# Side-chain swaps in a nanobody against a pyridoxamine 5'-phosphate oxidase domain protein

The binder covers a largely hydrophobic helical face of its target, a pyridoxamine 5'-phosphate oxidase N-terminal domain-containing protein. This face ends in arginines and adjoins a patch of strands and loops bordered by a lysine. The binder is a nanobody whose framework lies against the helical face while its third complementarity-determining region (CDR3) reaches across to the strands.

Target sequence: MAILDQLGAEQYVSVTTYRRNGRAVSTPLWVASDGGALVVWTVEGSGKVKRIRNNPRVKIAPCDVRGRVLGESHPGTAEVLPAAHTERVRRLIVKKYGMAARVLVLSSRLRRGRAGTVAVRITLD

Starting nanobody: QLQLVESGGGLVQAGGSLRLSCTASGSDYDMGWFRQGPGKEREFVAYISWSGSITYYADSVKGRFTISRDNAKNTLYLQMNSLKSEDTAVYYCAAILLDDNLRIVWGKGTRVTVSS

The two are predicted to dock like this:
């Protein structure tokens, strides 16, 4: 089984991004498979998105909801996708996580509006 | 560290009432209730915003169930009236984390059985 498929099937992944000074910041995220890559749906303007735009290198590991790492870390490259991709990635997240994702989308829309979220694509080395 | 503890489940006759509680630790969250009946997928029941000002209900429970919260006590409630056999399920408290990472934390669940 390819590691991409394993990570895409995880409930949560810890995505490690890097500050300009090299300091690592790890965050737990929902994840879905998208062809030969992983995608995450996250907050526009968040620290992780800013860090990815500055340095696209990431590491990904399976984790629990609190970010406690549960397996091996894998290096990769992240790309913040144009806003046009956000709806499609949300649909992949809804397909994977079901009604919980629908409620999360509703809650996010109520608090942040539609433009407050973005998709990130992650390819593994 | 967020923990969710549900209580108030039990056996009740059809037409009866129960009140479920969920105590959360830590910060304020948007919250909700989901349930999973025998042989069924987990389904949405009710949602409440962190301020309490916005609520939504599944069609199957509108008019019978009321979601509320007491933020001073970090407690979420579900008042269930006019219970039916189809309401039998494990009920899960959900905390909706709208920090930068967008995820849901689940409680352990509390069982509600509605007998005829």
């Amino acid at each position: 089984m390819a590691i991409l498929d394993q990570l895409g099937a995880e409930q949560y992944v810890s995505v490690t991004t890097y500050r300009r000074n090299g300091r690592a910041v790890s965050t737990p995220l929902w994840v879905a498979s998208d062809g030969g890559a992983l995608v995450v749906w996250t907050v526009e303007g968040s620290g992780k998105v800013k860090r990815i735009r500055n340095n696209p290198r990431v590491k990904i590991a399976p984790c629990d909801v609190r970010g406690r790492v549960l397996g091996e870390s894998h290096p990769g490259t992240a790309e913040v996708l144009p806003a046009a991709h956000t709806e499609r990635v949300r649909r992949l997240i809804v397909k994977k996580y079901g009604m919980a994702a629908r409620v999360l989308v509703l809650s996010s829309r109520l608090r942040r509006g539609r433009a407050g979220t973005v998709a990130v694509r992650i390819t593994l080395d | 560290q967020l923990q969710l503890v549900e209580s108030g489940g039990g056996l009740v006759q059809a037409g009866g009432s129960l009140r479920l509680s969920c105590t959360a630790s830590g910060s304020d969250y948007d919250m909700g209730w989901f349930r999973q009946g025998p042989g069924k997928e987990r389904e949405f029941v009710a949602y409440i915003s962190w301020s309490g000002s916005i609520t939504y209900y599944a069609d199957s429970v509108k008019g019978r169930f009321t979601i509320s919260r007491d933020n001073a006590k970090n407690t979420l409630y579900l008042q269930m009236n006019s219970l039916k056999s189809e309401d039998t399920a494990v009920y899960y408290c959900a905390a909706i984390l709208l920090d930068d990472n967008l995820r849901i934390v689940w409680g352990k669940g509390t069982r509600v059985t509605v007998s005829s």

All structures and binding outcomes here are computed predictions, and none has been measured. Residues are numbered sequentially along each chain, without an antibody numbering scheme. Each variant is made from the template, meaning the best design up to that point.

## 1. L102→P

Binder L102, in CDR3, rests against target W41, T42 and V43. The predicted verdict on L102→P is essentially unchanged binding, and leucine stays. Proline keeps target V43 and trades the other strand contacts for target L104, which may offset the loss.

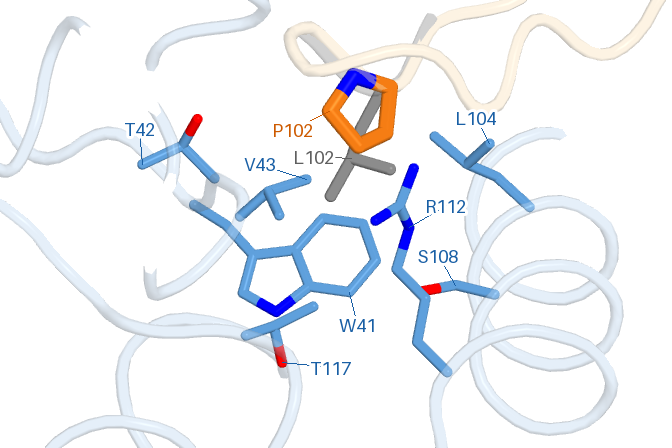
L102→P near target W41, T42, V43 and L104, with the old side chain gray, the new one orange and target residues blue. Each close-up shows one of several predicted models, with close polar atoms joined by dashes; only those that persist from model to model count as bonds in the text.

## 2. S49→T

Binder S49, in CDR2, makes no consistent contact with the target. With S49→T in place, the binder is predicted to outbind the template, and the swap is carried forward. Threonine only grazes target L110. Its extra methyl group may extend the hydrophobic surface or steady the loop, though so light a contact explains little.

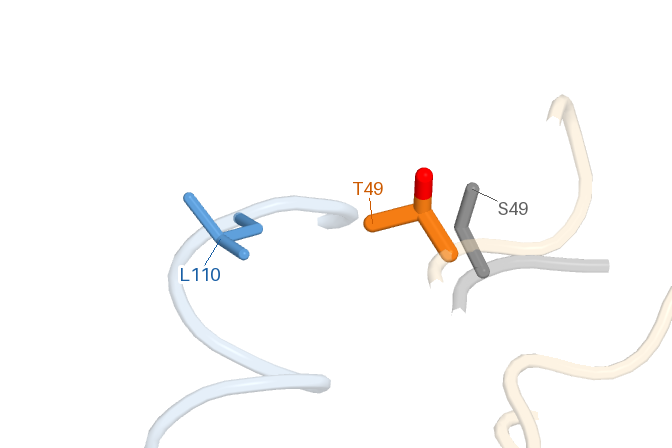
S49→T beside target L110.

## 3. D28→N and I104→F

Binder D28, in CDR1, brushes target R111, while binder I104, in CDR3, touches target A100 and forms a backbone hydrogen bond to Y12. The modelled complex with D28→N and I104→F holds about as tightly as the template's, so neither is kept. Asparagine has no lasting contact, whereas phenylalanine retains the old contacts and adds target W30 and V103. The swaps could be individually neutral or could cancel.

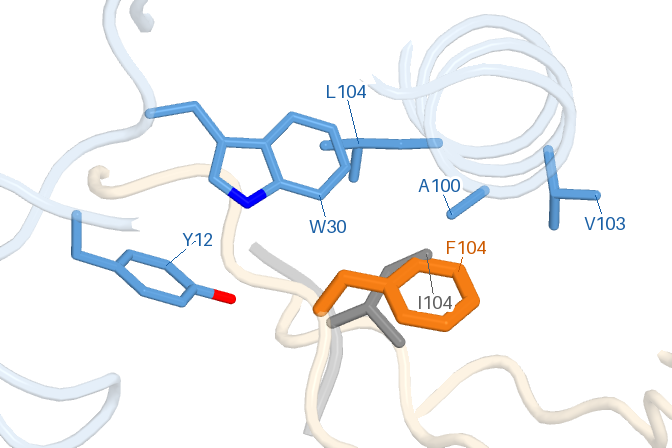
I104→F among target Y12, W30, A100 and V103.

## 4. Y47→N

Binder Y47, just before CDR2, spans target V103, L106, S107 and L110. The Y47→N variant shows reduced predicted binding and is set aside. Asparagine reaches only V103, and binder D30 and I96 also lose hold of target S107. A small polar group probably cannot replace an aromatic ring lying across successive helical turns.

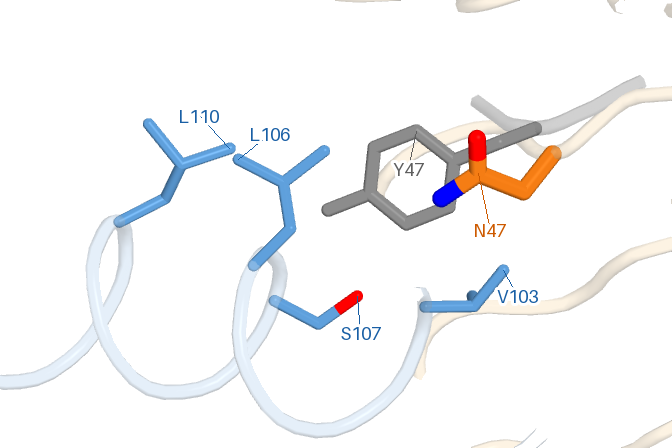
Y47→N against target V103, L106, S107 and L110.

## 5. I96→Q and R103→L

In CDR3, binder I96 lies against target V103, L104 and S107, and binder R103 hydrogen-bonds to the backbone of target V65. The binder with I96→Q and R103→L is predicted to underperform the template by a wide margin, and both are dropped.

Glutamine hydrogen-bonds to target S107 but leaves V103, while leucine settles against target Y12, P28, L29 and W30. Binder Y47 loses target L106 and L110, and binder N101 loses its bond to target K48. A polar group in a hydrophobic patch or a displaced loop could be responsible, but neither swap is isolated.

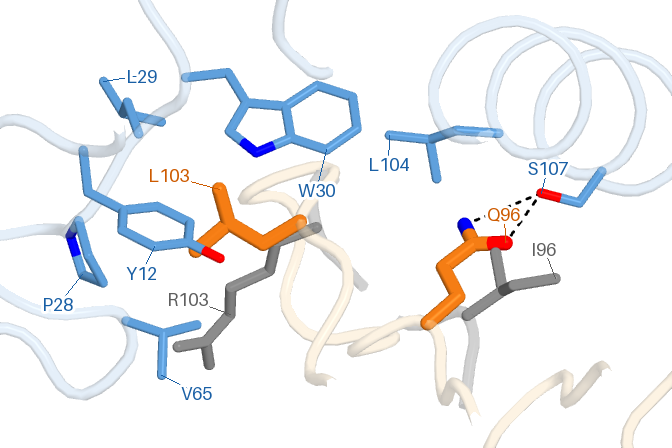
I96→Q and R103→L with target Y12, P28, W30, V65, L104 and S107.

## 6. I104→F

Binder I104, which contacts target Y12 and A100, now changes alone. The computed verdict on I104→F is no appreciable change in binding, so isoleucine remains. The ring again adds target W30 and V103 and preserves the backbone bond to Y12. The site seems to accommodate extra bulk without rewarding it.

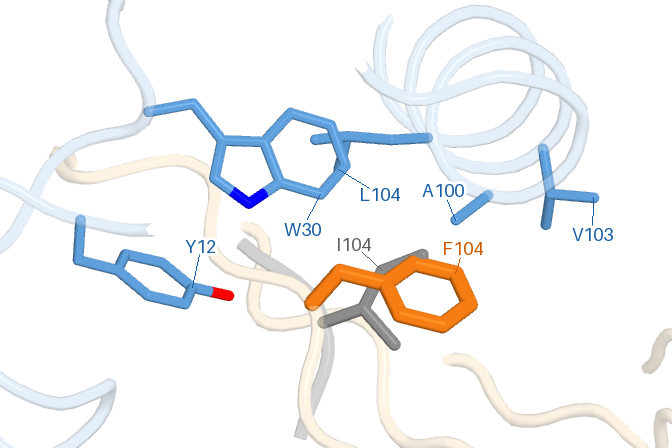
I104→F with target Y12, W30, A100 and V103.

## 7. L98→G and D99→L

Binder L98, in CDR3, nestles against target S107, S108 and R111, and both it and binder D99 form backbone hydrogen bonds to target R112. With L98→G and D99→L in place, the binder is expected to fall short of the template, which stands. Glycine keeps the backbone bond but has no side chain to pack. The new leucine loses its backbone bond and merely skims target V43, R111 and R112. Lost packing and a more flexible loop may both contribute.

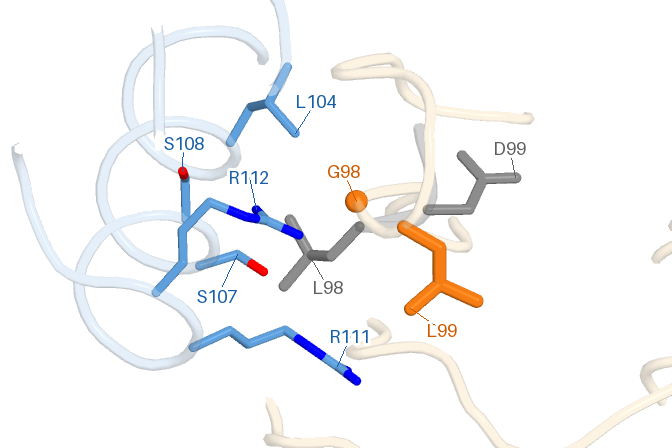
L98→G and D99→L near target S107, S108, R111 and R112.

## 8. D28→N

Binder D28 has only a glancing contact with target R111. The complex with the D28→N variant is predicted to be about as tight as the template's, and the swap is not adopted. Asparagine again finds no stable partner, suggesting that this peripheral charge contributes little in this template.

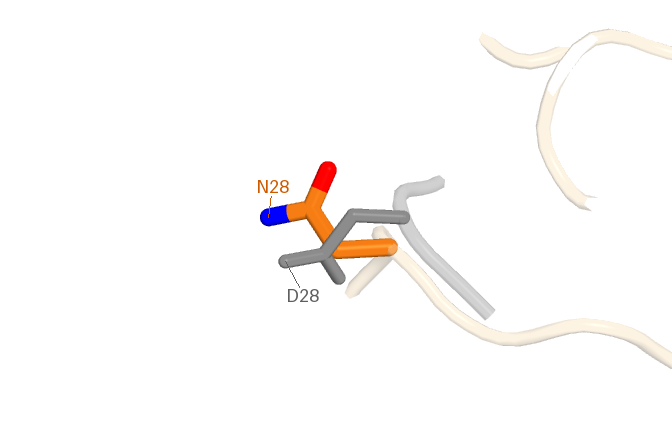
D28→N, with no target residue near enough to be drawn.

## 9. D30→L

Binder D30, in CDR1, hydrogen-bonds to target S107 and forms a salt bridge with target R111. The D30→L variant shows greatly reduced predicted binding and is discarded. Leucine can make neither interaction and scarcely reaches S107, while binder F34 and Y47 lose some helical contacts. The aspartate plausibly helps to align the binder along the helix.

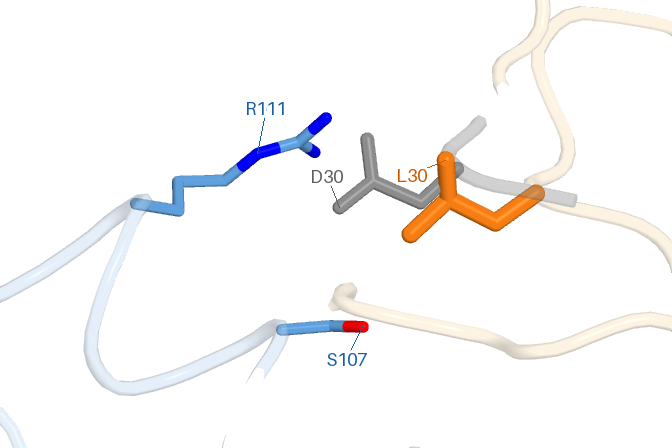
D30→L beside target S107 and R111.

## 10. D100→Y and L102→W

In CDR3, binder D100 touches target S46 and forms backbone hydrogen bonds to T42 and K48. Binder L102 fits against target W41, T42, V43 and L104. The binder with D100→Y and L102→W is computed to fall far below the template and is not kept. Neither new residue can be placed reliably, so contacts offer no explanation. Two large aromatic groups may simply crowd this site.

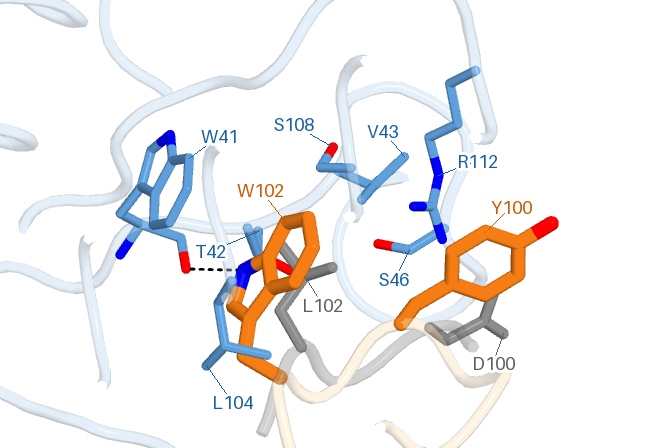
D100→Y and L102→W near target W41, T42, V43, S46 and L104.

## 11. Y47→T and Y56→K

Binder Y47 covers target V103, L106, S107 and L110, and binder Y56, on the far side of CDR2, also meets L106. The predicted verdict on Y47→T with Y56→K is sharply reduced binding, so both tyrosines stay. Lysine still contacts L106, but threonine only brushes V103, and binder D30 and I96 disengage from target S107. The resemblance to Y47→N points toward position 47, although the lysine may add to the penalty.

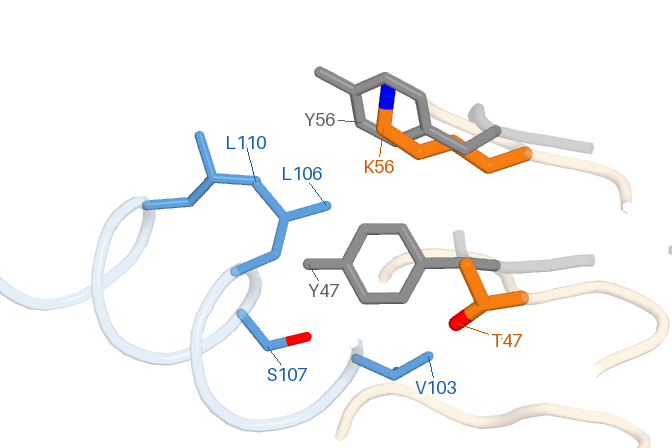
Y47→T and Y56→K against target V103, L106, S107 and L110.

## 12. Y47→I

Binder Y47, lying along the target helix from V103 to L110, is exchanged for an aliphatic residue. With Y47→I in place, the binder is predicted to underperform the template, and tyrosine is retained. Isoleucine, like asparagine, holds only target V103. Hydrophobicity alone therefore seems insufficient, and the reach of the ring probably matters.

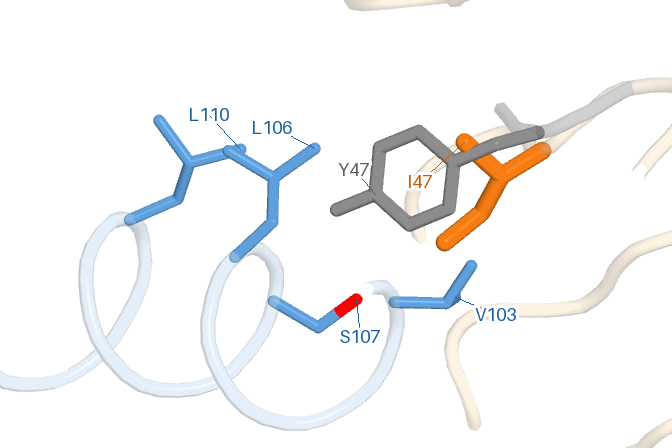
Y47→I against target V103, L106, S107 and L110.

## 13. R103→G

Binder R103 donates a hydrogen bond to the backbone of target V65. The modelled complex with the R103→G variant holds about as tightly as the template's, and the template is unchanged. Glycine gives up that bond and lightly touches target L104, which suggests that the arginine is dispensable.

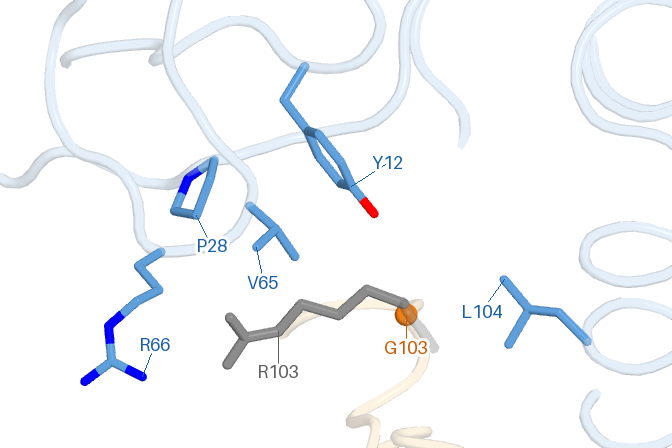
R103→G near target Y12, P28, V65, R66 and L104.

## 14. R103→Q

Binder R103, still bonded to target V65, is replaced by a neutral polar residue. The R103→Q variant shows improved predicted binding and becomes the template. Glutamine itself only grazes target L104. Elsewhere, binder D100 gains a salt bridge with target K48 and a hydrogen bond to the G47 backbone, and binder D30 presses against target R111. The benefit is probably indirect, through loop conformation. Charge removal alone seems insufficient, since glycine brings no gain.

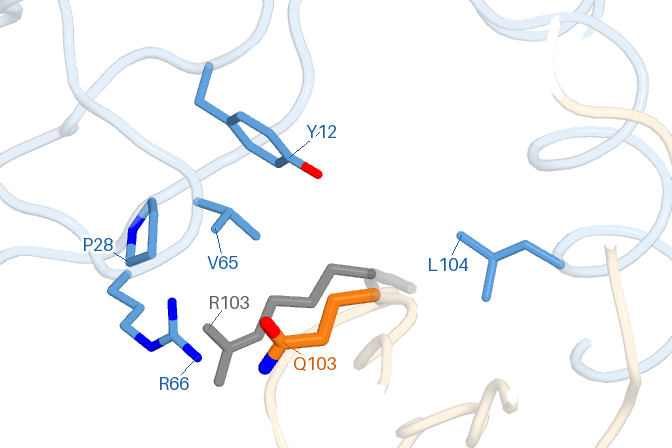
R103→Q near target Y12, P28, V65, R66 and L104.

## 15. L98→N

Binder L98 sits against target S107, S108 and R111, with a backbone bond to R112. The binder with L98→N is expected to underperform the template, so leucine stays. Asparagine adds hydrogen bonds to target S107 and R112 but leaves S108, and binder D99 and D100 lose their bonds to target R112 and G47, respectively. The new bonds may not repay the cost of stripping water from an amide.

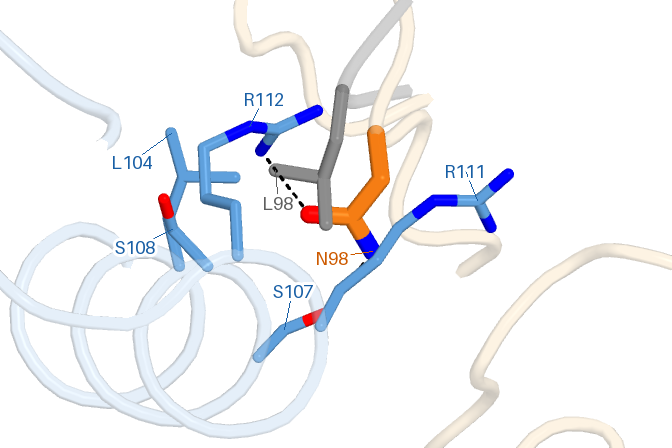
L98→N among target S107, S108, R111 and R112.

## 16. D28→S and I96→M

In the current template, binder D28 forms a salt bridge with target R111, and binder I96 contacts target V103 and S107. The computed verdict on D28→S with I96→M is improved binding, and both are kept. Serine exchanges the salt bridge for a backbone hydrogen bond to R111, and methionine adds target L104. Binder I104 gains target W30 and L104, while binder D30 and W50 lose packing against R111. Flexible methionine may fit the helix better, but the credit cannot be divided between the swaps.

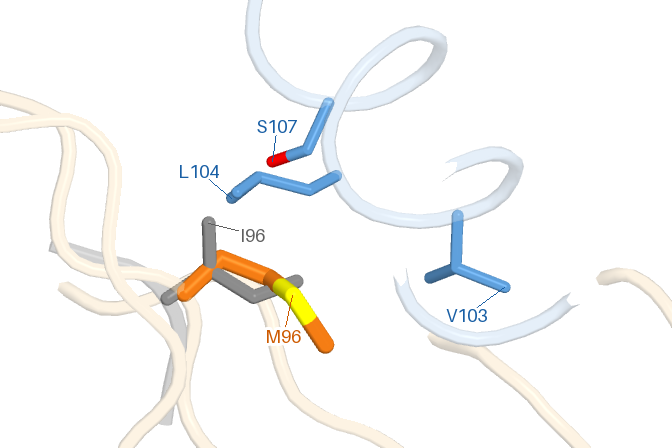
I96→M against target V103, L104 and S107.

## The resulting design and the target's preferences

The best design overall carries D28→S, S49→T, I96→M and R103→Q. It is predicted to bind far better than the starting nanobody, and its interface is modelled with confidence.

Final sequence: QLQLVESGGGLVQAGGSLRLSCTASGSSYDMGWFRQGPGKEREFVAYITWSGSITYYADSVKGRFTISRDNAKNTLYLQMNSLKSEDTAVYYCAAMLLDDNLQIVWGKGTRVTVSS

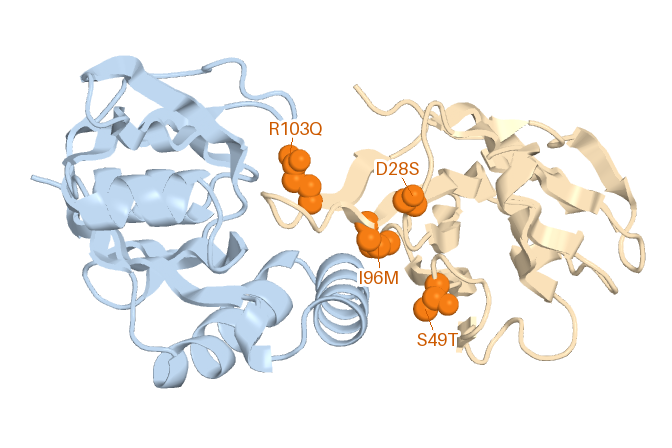
The final complex, with the target pale blue, the binder pale orange and side chains that differ from the start as orange spheres.

The predictions favor broad hydrophobic coverage of the target's helical face, anchored by a polar contact near its arginines. On the binder, this means tyrosine at 47, aspartate at 30 facing target S107, leucine at 98 and probably a nonpolar side chain such as methionine at 96. Threonine at 49 and glutamine at 103 are favored despite little direct contact. Binder D100 and L102 engage the neighboring patch around target K48 and the strands, and proline at 102, phenylalanine at 104 and asparagine at 28 are tolerated without gain.

The predictions disfavor smaller side chains at binder position 47, leucine at 30, asparagine at 98 and paired bulky aromatics at 100 and 102. They give little reason to add contacts at the expense of the existing fit along the helix.